A binder at this site on a Nudix hydrolase domain-containing protein from the Parcubacteria group faced a problem of mixed chemistry. Nonpolar side chains from helix, strand and loop lay among charged groups and exposed backbone, so covering the greasy surface risked taking water from polar atoms without giving them new partners.

Target sequence: MKSYTLGFVFNTDLSKVLLMEKQHPDWQRGKYNGIGGKIEEGEESRACIVREIEEESGLSTEEADWIYIGVLKAEEYVVDVYALVYMGARTDAVTTTDERVEWFSTVSLPDKVIPNLRWMVPFALDKITNKEVRHFMAEYP

Starting nanobody (VHH) sequence: QVQLVESGGGLVQPGRSLRLSCAASGYISRIRLMAWYRQAPGKQRELVASILDNGKSGYADSVKGRFTISRDNGKNTVYLQMNSLKPEDTAVYYCNVIYLEYWGQGTQVTVSS

This is the structural model for those sequences.
């Protein structure tokens, strides 16, 4: 069982979301996803998303800033999904790897997003604006 | 429904201060993110400042250092303290629960000598 994090970073008025053009793994190549990665041995899930966001986009965040929004479960992996409202400048986010990061409109996501972003991004916005929204669980083969 | 009531606007001289208030009420019992926007004549509405329920806040570059957003979670009220006002701050100021796109009448701020 492999454990991952996935993070959606929004700007201060929730009009933009930070996405990554994936090069790895192959099935994601050329598509946009949130930013995340594998949870390392001995690493807590929230510590992982803080580390991955900084490594992949240069953004410094704190564990308490991340809102847990749900989990994707499959036979071979689990993904903890988080959202964050970044209160600094959008220009603080920079491409640091071969996977380019870019801000996109939350109401007009690019055509080549991983399909589940089309429900996860709106869900994240709902939970960001309303503390009473609970987390989701989605199952995959 | 969320109801938003802005207040505190007025006519002031350059260099002076004003404090705007925004009371939120209605269906949303716990509001995580609130903001102030402004719209000057002939301009697009722009974000001025936003604040999370934990107090973390963000500002437009044009107001950073002069404006302070704060909130009283017990009253579901957000404030905008506007110091060192300039003529270019003249606008109708709106508060908003971001994402809902509900806009009230706003409160007029006019900075003129």

Numbering runs sequentially along each chain, without an antibody scheme. All structures and binding outcomes here were predicted, and none was measured.

In the starting complex, the binder's CDR1 placed Arg32 against the target's Ile67, Ile128 and Lys131, and Leu33 against its Leu14. In CDR2, Leu52 lay on the target's Val85 and Met87, while Asp53 and Lys56 formed salt bridges with its Lys131 and Asp65, respectively. In CDR3, Ile98 met the target's Asp13 and Leu14, and Tyr99 its Leu125 and Thr129. Every substitution below was made in the binder.

## Design 1: positions 54 and 99

Asn54→Tyr and Tyr99→Leu left predicted affinity about the same. Asn54 had only grazed the target's Asp65, whereas tyrosine hydrogen-bonded to it. Leu99 kept the packing on the target's Leu125 and Thr129 and added Leu14. The new contacts brought no net benefit, and the starting design was retained.

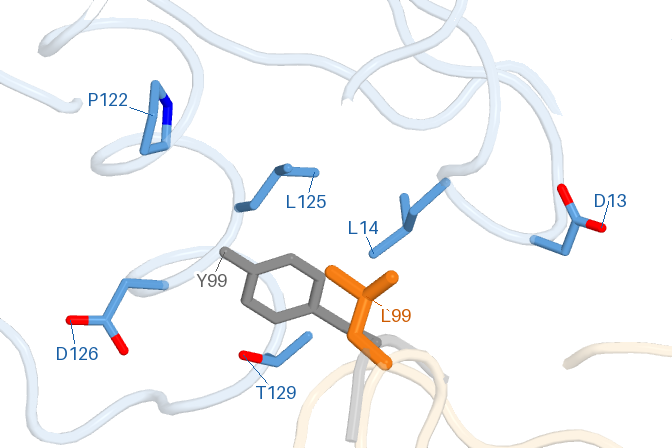
Tyr99→Leu near the target's Leu14, Leu125 and Thr129, with the old side chain gray, the new one orange and target residues blue. Here and below, any dashes link polar atoms that lie close in one sampled model; a bond that most other predictions lack is treated as absent in the text.

## Design 2: positions 32 and 33

With Arg32→Trp and Leu33→Tyr, computed binding went down, and no reliable pose emerged. Arg32 had combined packing with a hydrogen bond to the backbone of the target's Lys127, which a rigid indole might not reproduce. The larger residue at 33, beside the target's Leu14, could not be judged separately.

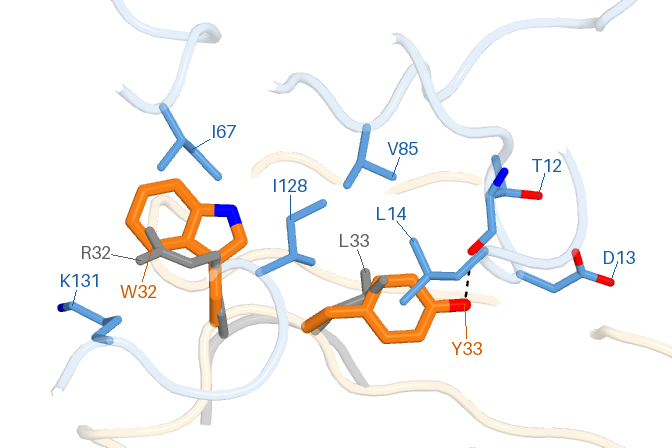
Arg32→Trp and Leu33→Tyr near the target's Leu14, Ile67, Ile128 and Lys131.

## Design 3: positions 32 and 98

Arg32→Trp with Ile98→His made the nanobody far less likely to bind, by the model. Its placement became uncertain. Tryptophan at 32 was again a suspect, but histidine also put a polar ring where isoleucine had covered the target's Asp13 and Leu14.

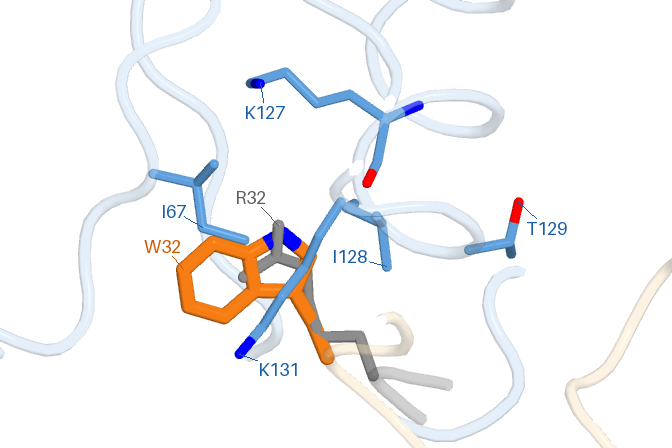
Arg32→Trp beside the target's Ile67, Lys127, Ile128 and Lys131.

## Design 4: positions 33 and 52

Predicted affinity was far lower after Leu33→Ile and Leu52→Arg, with no dependable complex. Leu52 had rested on the target's nonpolar Val85 and Met87, plausibly a costly place for a charge. Isoleucine's different branching might also have disturbed the fit against the target's Leu14.

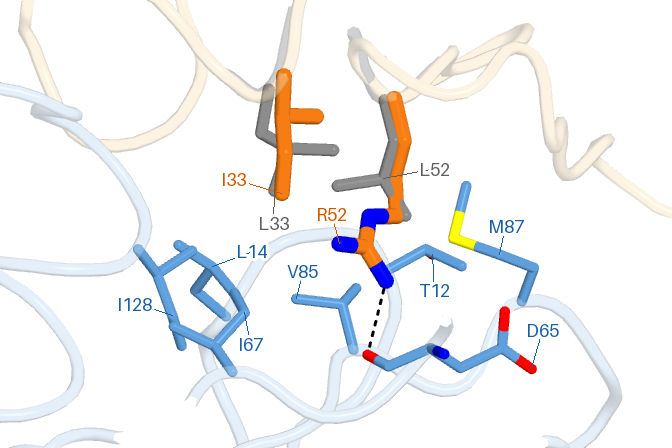
Leu52→Arg and Leu33→Ile near the target's Leu14, Val85 and Met87.

## Design 5: positions 30 and 33

Arg30→Lys and Leu33→Tyr raised computed binding, giving a new best design so far. Arg30 had merely brushed the target, but Lys30 formed a salt bridge with its Glu132 and a backbone-to-backbone hydrogen bond with its Lys131. Tyr33 kept the contact with the target's Leu14, added Thr12 and Thr129, and hydrogen-bonded to the Thr12 backbone. A ring with a polar tip seemed suited to this mixed surface, though the credit belonged to the pair.

Nearby, the binder's Arg32 and Ser50 gained hydrogen bonds to the backbone of the target's Thr129 and Thr12, respectively, while Ile98 lost its packing on Asp13.

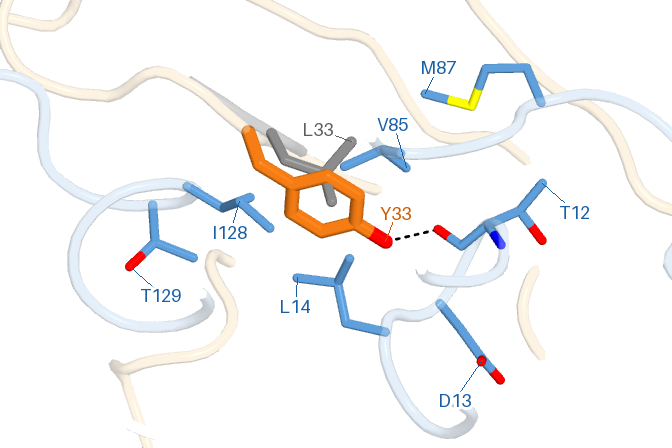
Leu33→Tyr among the target's Thr12, Leu14 and Thr129.

## Design 6: positions 51 and 54

Ile51→Gln and Asn54→Leu lowered predicted affinity relative to design 5. Position 51 had no lasting target contact before or after, and Leu54 lost asparagine's faint touch on the target's Ala64 and Asp65. The binder's Arg32 also lost a hydrogen bond to the backbone of the target's Ile128, suggesting an indirect effect on loop placement.

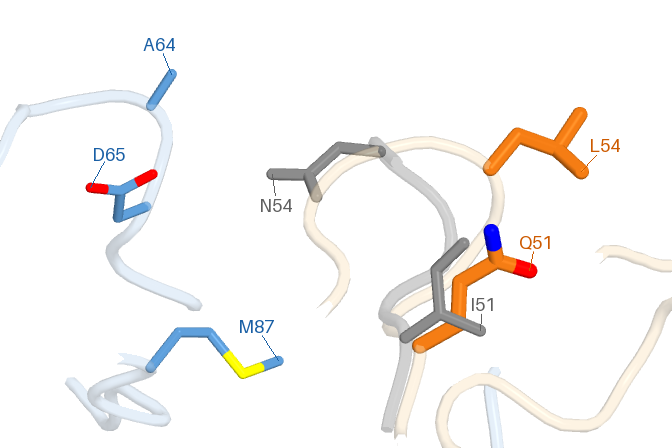
Asn54→Leu and Ile51→Gln with the target's Ala64, Asp65 and Met87.

## Design 7: positions 31, 33, 58 and 99

Computed binding fell steeply with Ile31→Leu, Tyr33→Asp, Gly58→Tyr and Tyr99→Phe. No pose was trustworthy. Ile31 and Gly58 had scarcely met the target, and phenylalanine preserved the ring at 99. Asp33 was a plausible culprit, since it replaced the ring covering the target's Thr12 and Leu14 with a short, charged group.

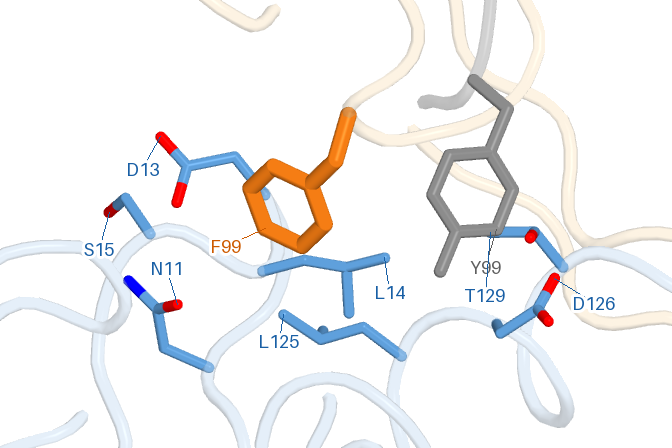
Tyr99→Phe near the target's Leu125, Asp126 and Thr129, with the variant laid onto the earlier design's pose.

## Design 8: positions 31 and 33

By the model, Ile31→Tyr and Tyr33→Ser made binding much less likely. The complex could not be placed reliably. Serine kept a hydroxyl but probably lacked the reach to cover the target's Leu14 or bond to its Thr12 backbone. Added bulk at 31, near the target's Thr129 and Lys131, may have contributed.

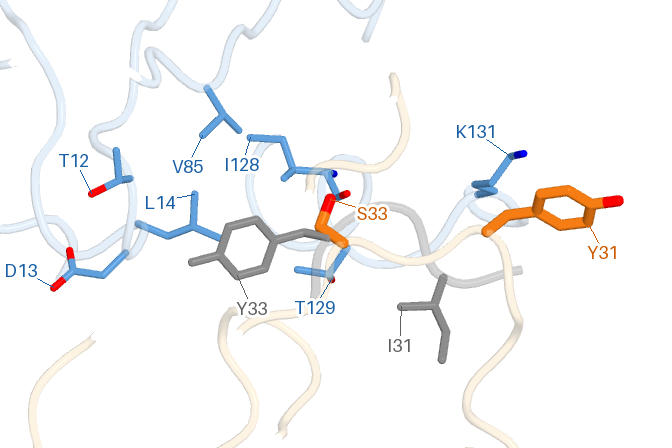
Tyr33→Ser and Ile31→Tyr near the target's Thr12, Leu14, Thr129 and Lys131, with the variant laid onto the earlier design's pose.

## Design 9: positions 29 and 57

After Ser29→Thr and Ser57→Asn, computed binding was essentially unchanged. Position 29 traded a backbone hydrogen bond to the target's Lys131 for a hydrogen bond to its Glu132, and position 57 still only skimmed its Met87. The binder's Lys30 lost its salt bridge and Lys56 its packing on the target's Asp65. Design 5 remained the best design so far.

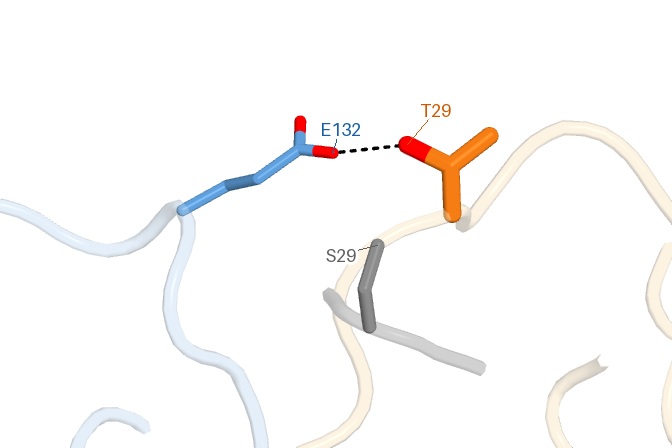
Ser29→Thr beside the target's Glu132, with the old binder laid onto the new pose.

## Design 10: positions 32 and 57

Arg32→His and Ser57→Tyr gave lower predicted affinity. Histidine still packed on the target's Ile67, Ile128 and Lys131 but lost arginine's hydrogen bonds to the Lys127 and Ile128 backbone. Those bonds may have outweighed any repulsion between arginine and the target's Lys127. Tyr57 stayed marginal, while the binder's Ser29 gained a hydrogen bond to the target's Glu132 and Lys30 lost its salt bridge there.

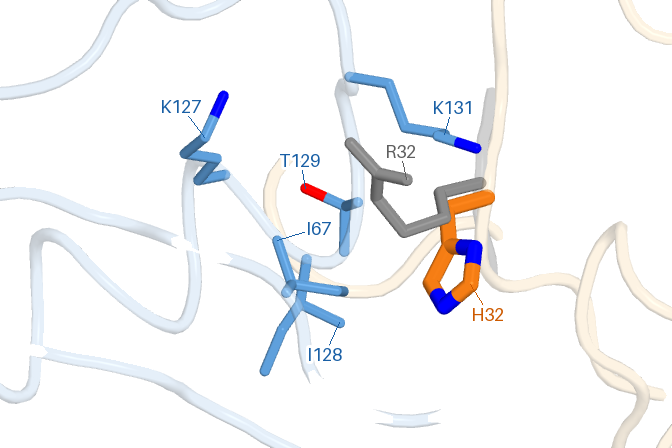
Arg32→His against the target's Ile67, Lys127, Ile128 and Lys131.

## Design 11: positions 31, 57, 58 and 99

The combination of Ile31→Ala, Ser57→Tyr, Gly58→Leu and Tyr99→Arg was far less likely to bind, by the model, and yielded no credible pose. Only Tyr99 had packed substantially, on the target's Leu125, Asp126 and Thr129. A charge may have suited that patch poorly despite the aspartate, although replacing Gly58 could also have strained the binder.

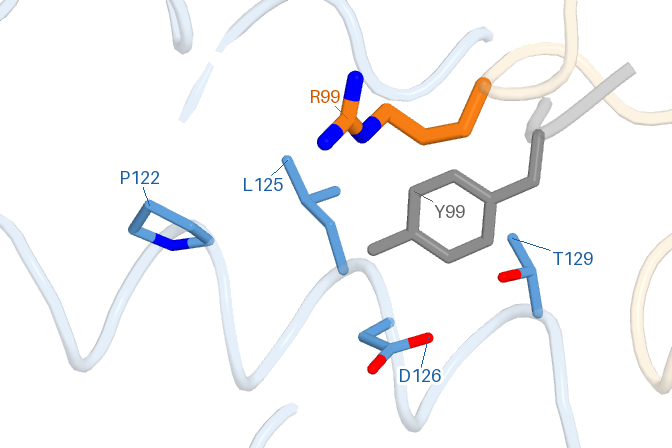
Tyr99→Arg near the target's Leu125, Asp126 and Thr129, with the variant laid onto the earlier design's pose.

## Design 12: positions 32 and 99

Arg32→Lys and Tyr99→Asn sent computed binding sharply down, leaving the pose unresolved. Lysine kept the charge but lacked the broad guanidinium group that can bridge backbone carbonyls such as those of the target's Lys127 and Ile128. Asparagine offered little nonpolar surface to its Leu125. Either loss could have been responsible.

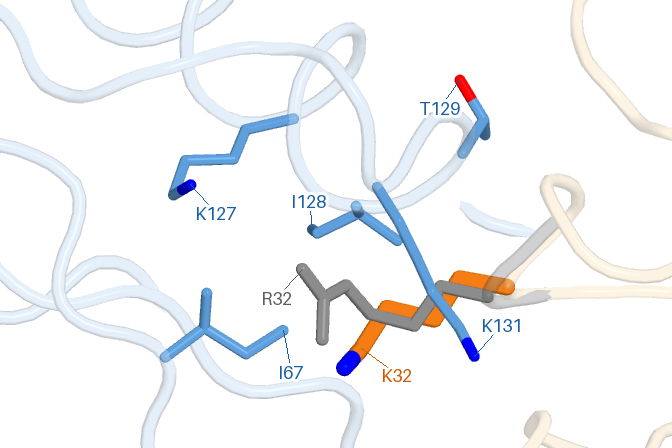
Arg32→Lys beside the target's Ile67, Lys127, Ile128 and Lys131.

## Design 13: positions 30, 51, 53 and 99

Lys30→Tyr, Ile51→Met, Asp53→Gln and Tyr99→Asn produced a much lower predicted affinity and no convincing pose. The substitutions at 30 and 53 removed the charges paired with the target's Glu132 and Lys131, and Asn99 again offered less packing surface. Their effects could not be separated.

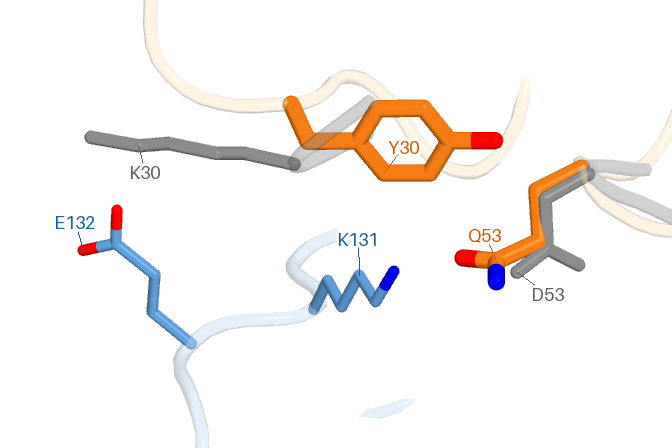
Lys30→Tyr and Asp53→Gln beside the target's Lys131 and Glu132.

## Design 14: positions 99 and 100

Predicted affinity was higher with Tyr99→Val and Leu100→Tyr, and this became the best design so far. Valine still covered the target's Leu125 and Thr129 but gave up Asp126. Leu100 had made no persistent contact, whereas Tyr100 hydrogen-bonded to the target's Asp126 and packed on Thr129, probably extending the interface along that helix.

In CDR1, Ile28 gained packing on the target's Asn130 and Ser29 a hydrogen bond to its Glu132, while Lys30 lost its salt bridge and Tyr33 its packing on Thr129.

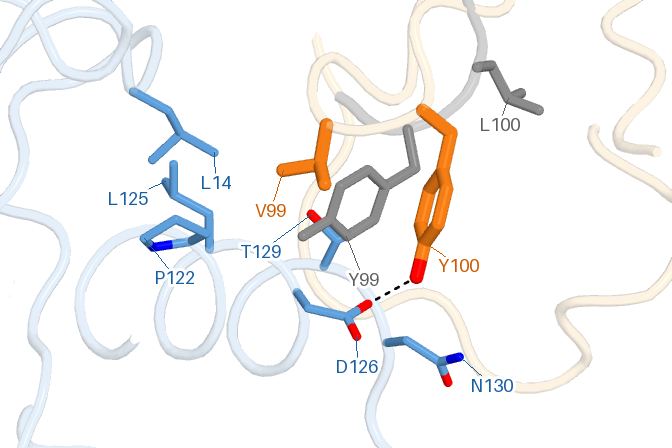
Tyr99→Val and Leu100→Tyr along the target's Leu125, Asp126, Thr129 and Asn130.

## Design 15: positions 56, 57, 98 and 99

Lys56→Arg, Ser57→Ala, Ile98→Val and Val99→Tyr made the nanobody far more likely to bind than design 14, by the model. All were carried forward. Arg56 kept the salt bridge to the target's Asp65, and added packing on Met87 and a hydrogen bond to the Val85 backbone, plausibly through its longer reach. Ala57 remained peripheral.

Val98 met the target's Asp13 as well as Leu14, and the restored Tyr99 regained Asp126. The binder's Tyr33 gained packing on the target's Val85, and Tyr100 on its Asp126 and Asn130, although Ser50 lost its hydrogen bond. No single substitution could be credited.

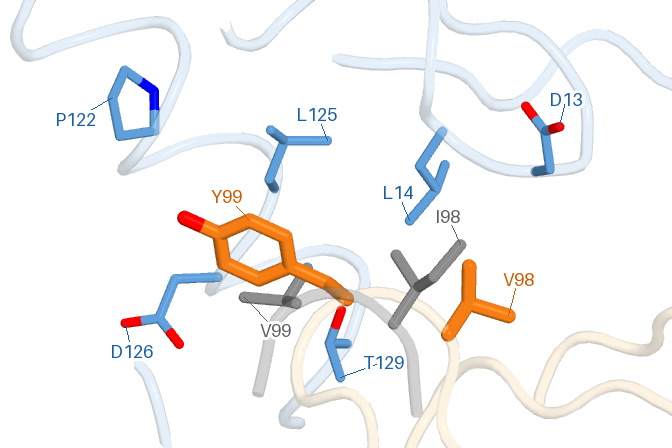
Val99→Tyr and Ile98→Val near the target's Asp13, Leu14, Leu125, Asp126 and Thr129.

## Design 16: positions 30, 33, 50 and 100

With Lys30→Asp, Tyr33→Arg, Ser50→Ile and Tyr100→Gly, computed binding dropped far below that of design 15, and no pose was dependable. Lys30 had regained its salt bridge in design 15, so Asp30 likely turned attraction to the target's Glu132 into repulsion. Arg33 brought charge to the target's Leu14, Val85 and Ile128, Ile50 added bulk near its Thr12, and Gly100 removed the ring lying along its helix.

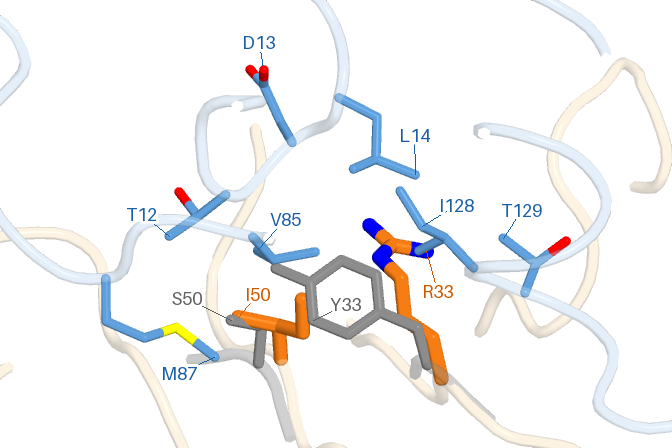
Tyr33→Arg and Ser50→Ile near the target's Thr12, Leu14, Val85 and Ile128.

## The final complex and its chemistry

Design 15 was the best overall, with a reliably modelled interface and far higher predicted affinity than the start. It carried Arg30→Lys, Leu33→Tyr, Lys56→Arg, Ser57→Ala, Ile98→Val and Leu100→Tyr.

Final sequence: QVQLVESGGGLVQPGRSLRLSCAASGYISKIRYMAWYRQAPGKQRELVASILDNGRAGYADSVKGRFTISRDNGKNTVYLQMNSLKPEDTAVYYCNVVYYEYWGQGTQVTVSS

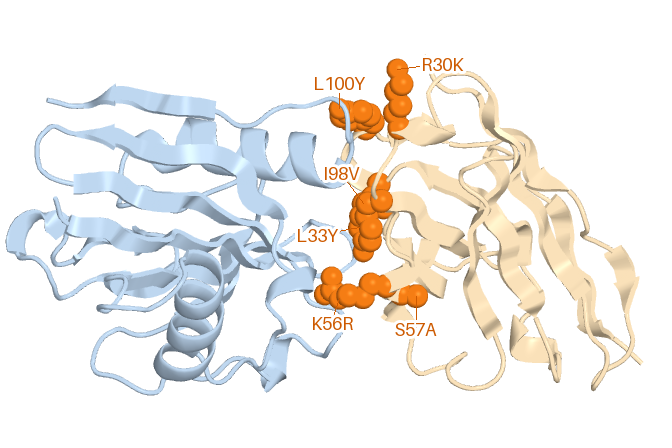
The whole final complex, with the target pale blue, the binder pale orange and side chains that differ from the start as orange spheres.

The predictions favored binder side chains that both packed and hydrogen-bonded: Arg32 at the target's Lys127 and Ile128, Tyr33 across its Thr12 and Leu14, Arg56 between its Asp65 and Val85, and Tyr100 at its Asp126 and Asn130. They favored nonpolar cover from Leu52 on the target's Met87 and Val98 on its Leu14. Position 99, over the target's Leu125 and Thr129, carried tyrosine in the best design, though leucine and valine were tolerated in combination. Lys30 and Asp53 complemented the target's Glu132 and Lys131, although the Lys30 salt bridge came and went.

Because substitutions always came in groups, the cautions remained inferences. The predictions argued against replacing Arg32, putting small polar or charged residues at 33, introducing a charge at 52, placing asparagine or arginine at 99, and removing or reversing the charges that faced the target's Lys131 and Glu132.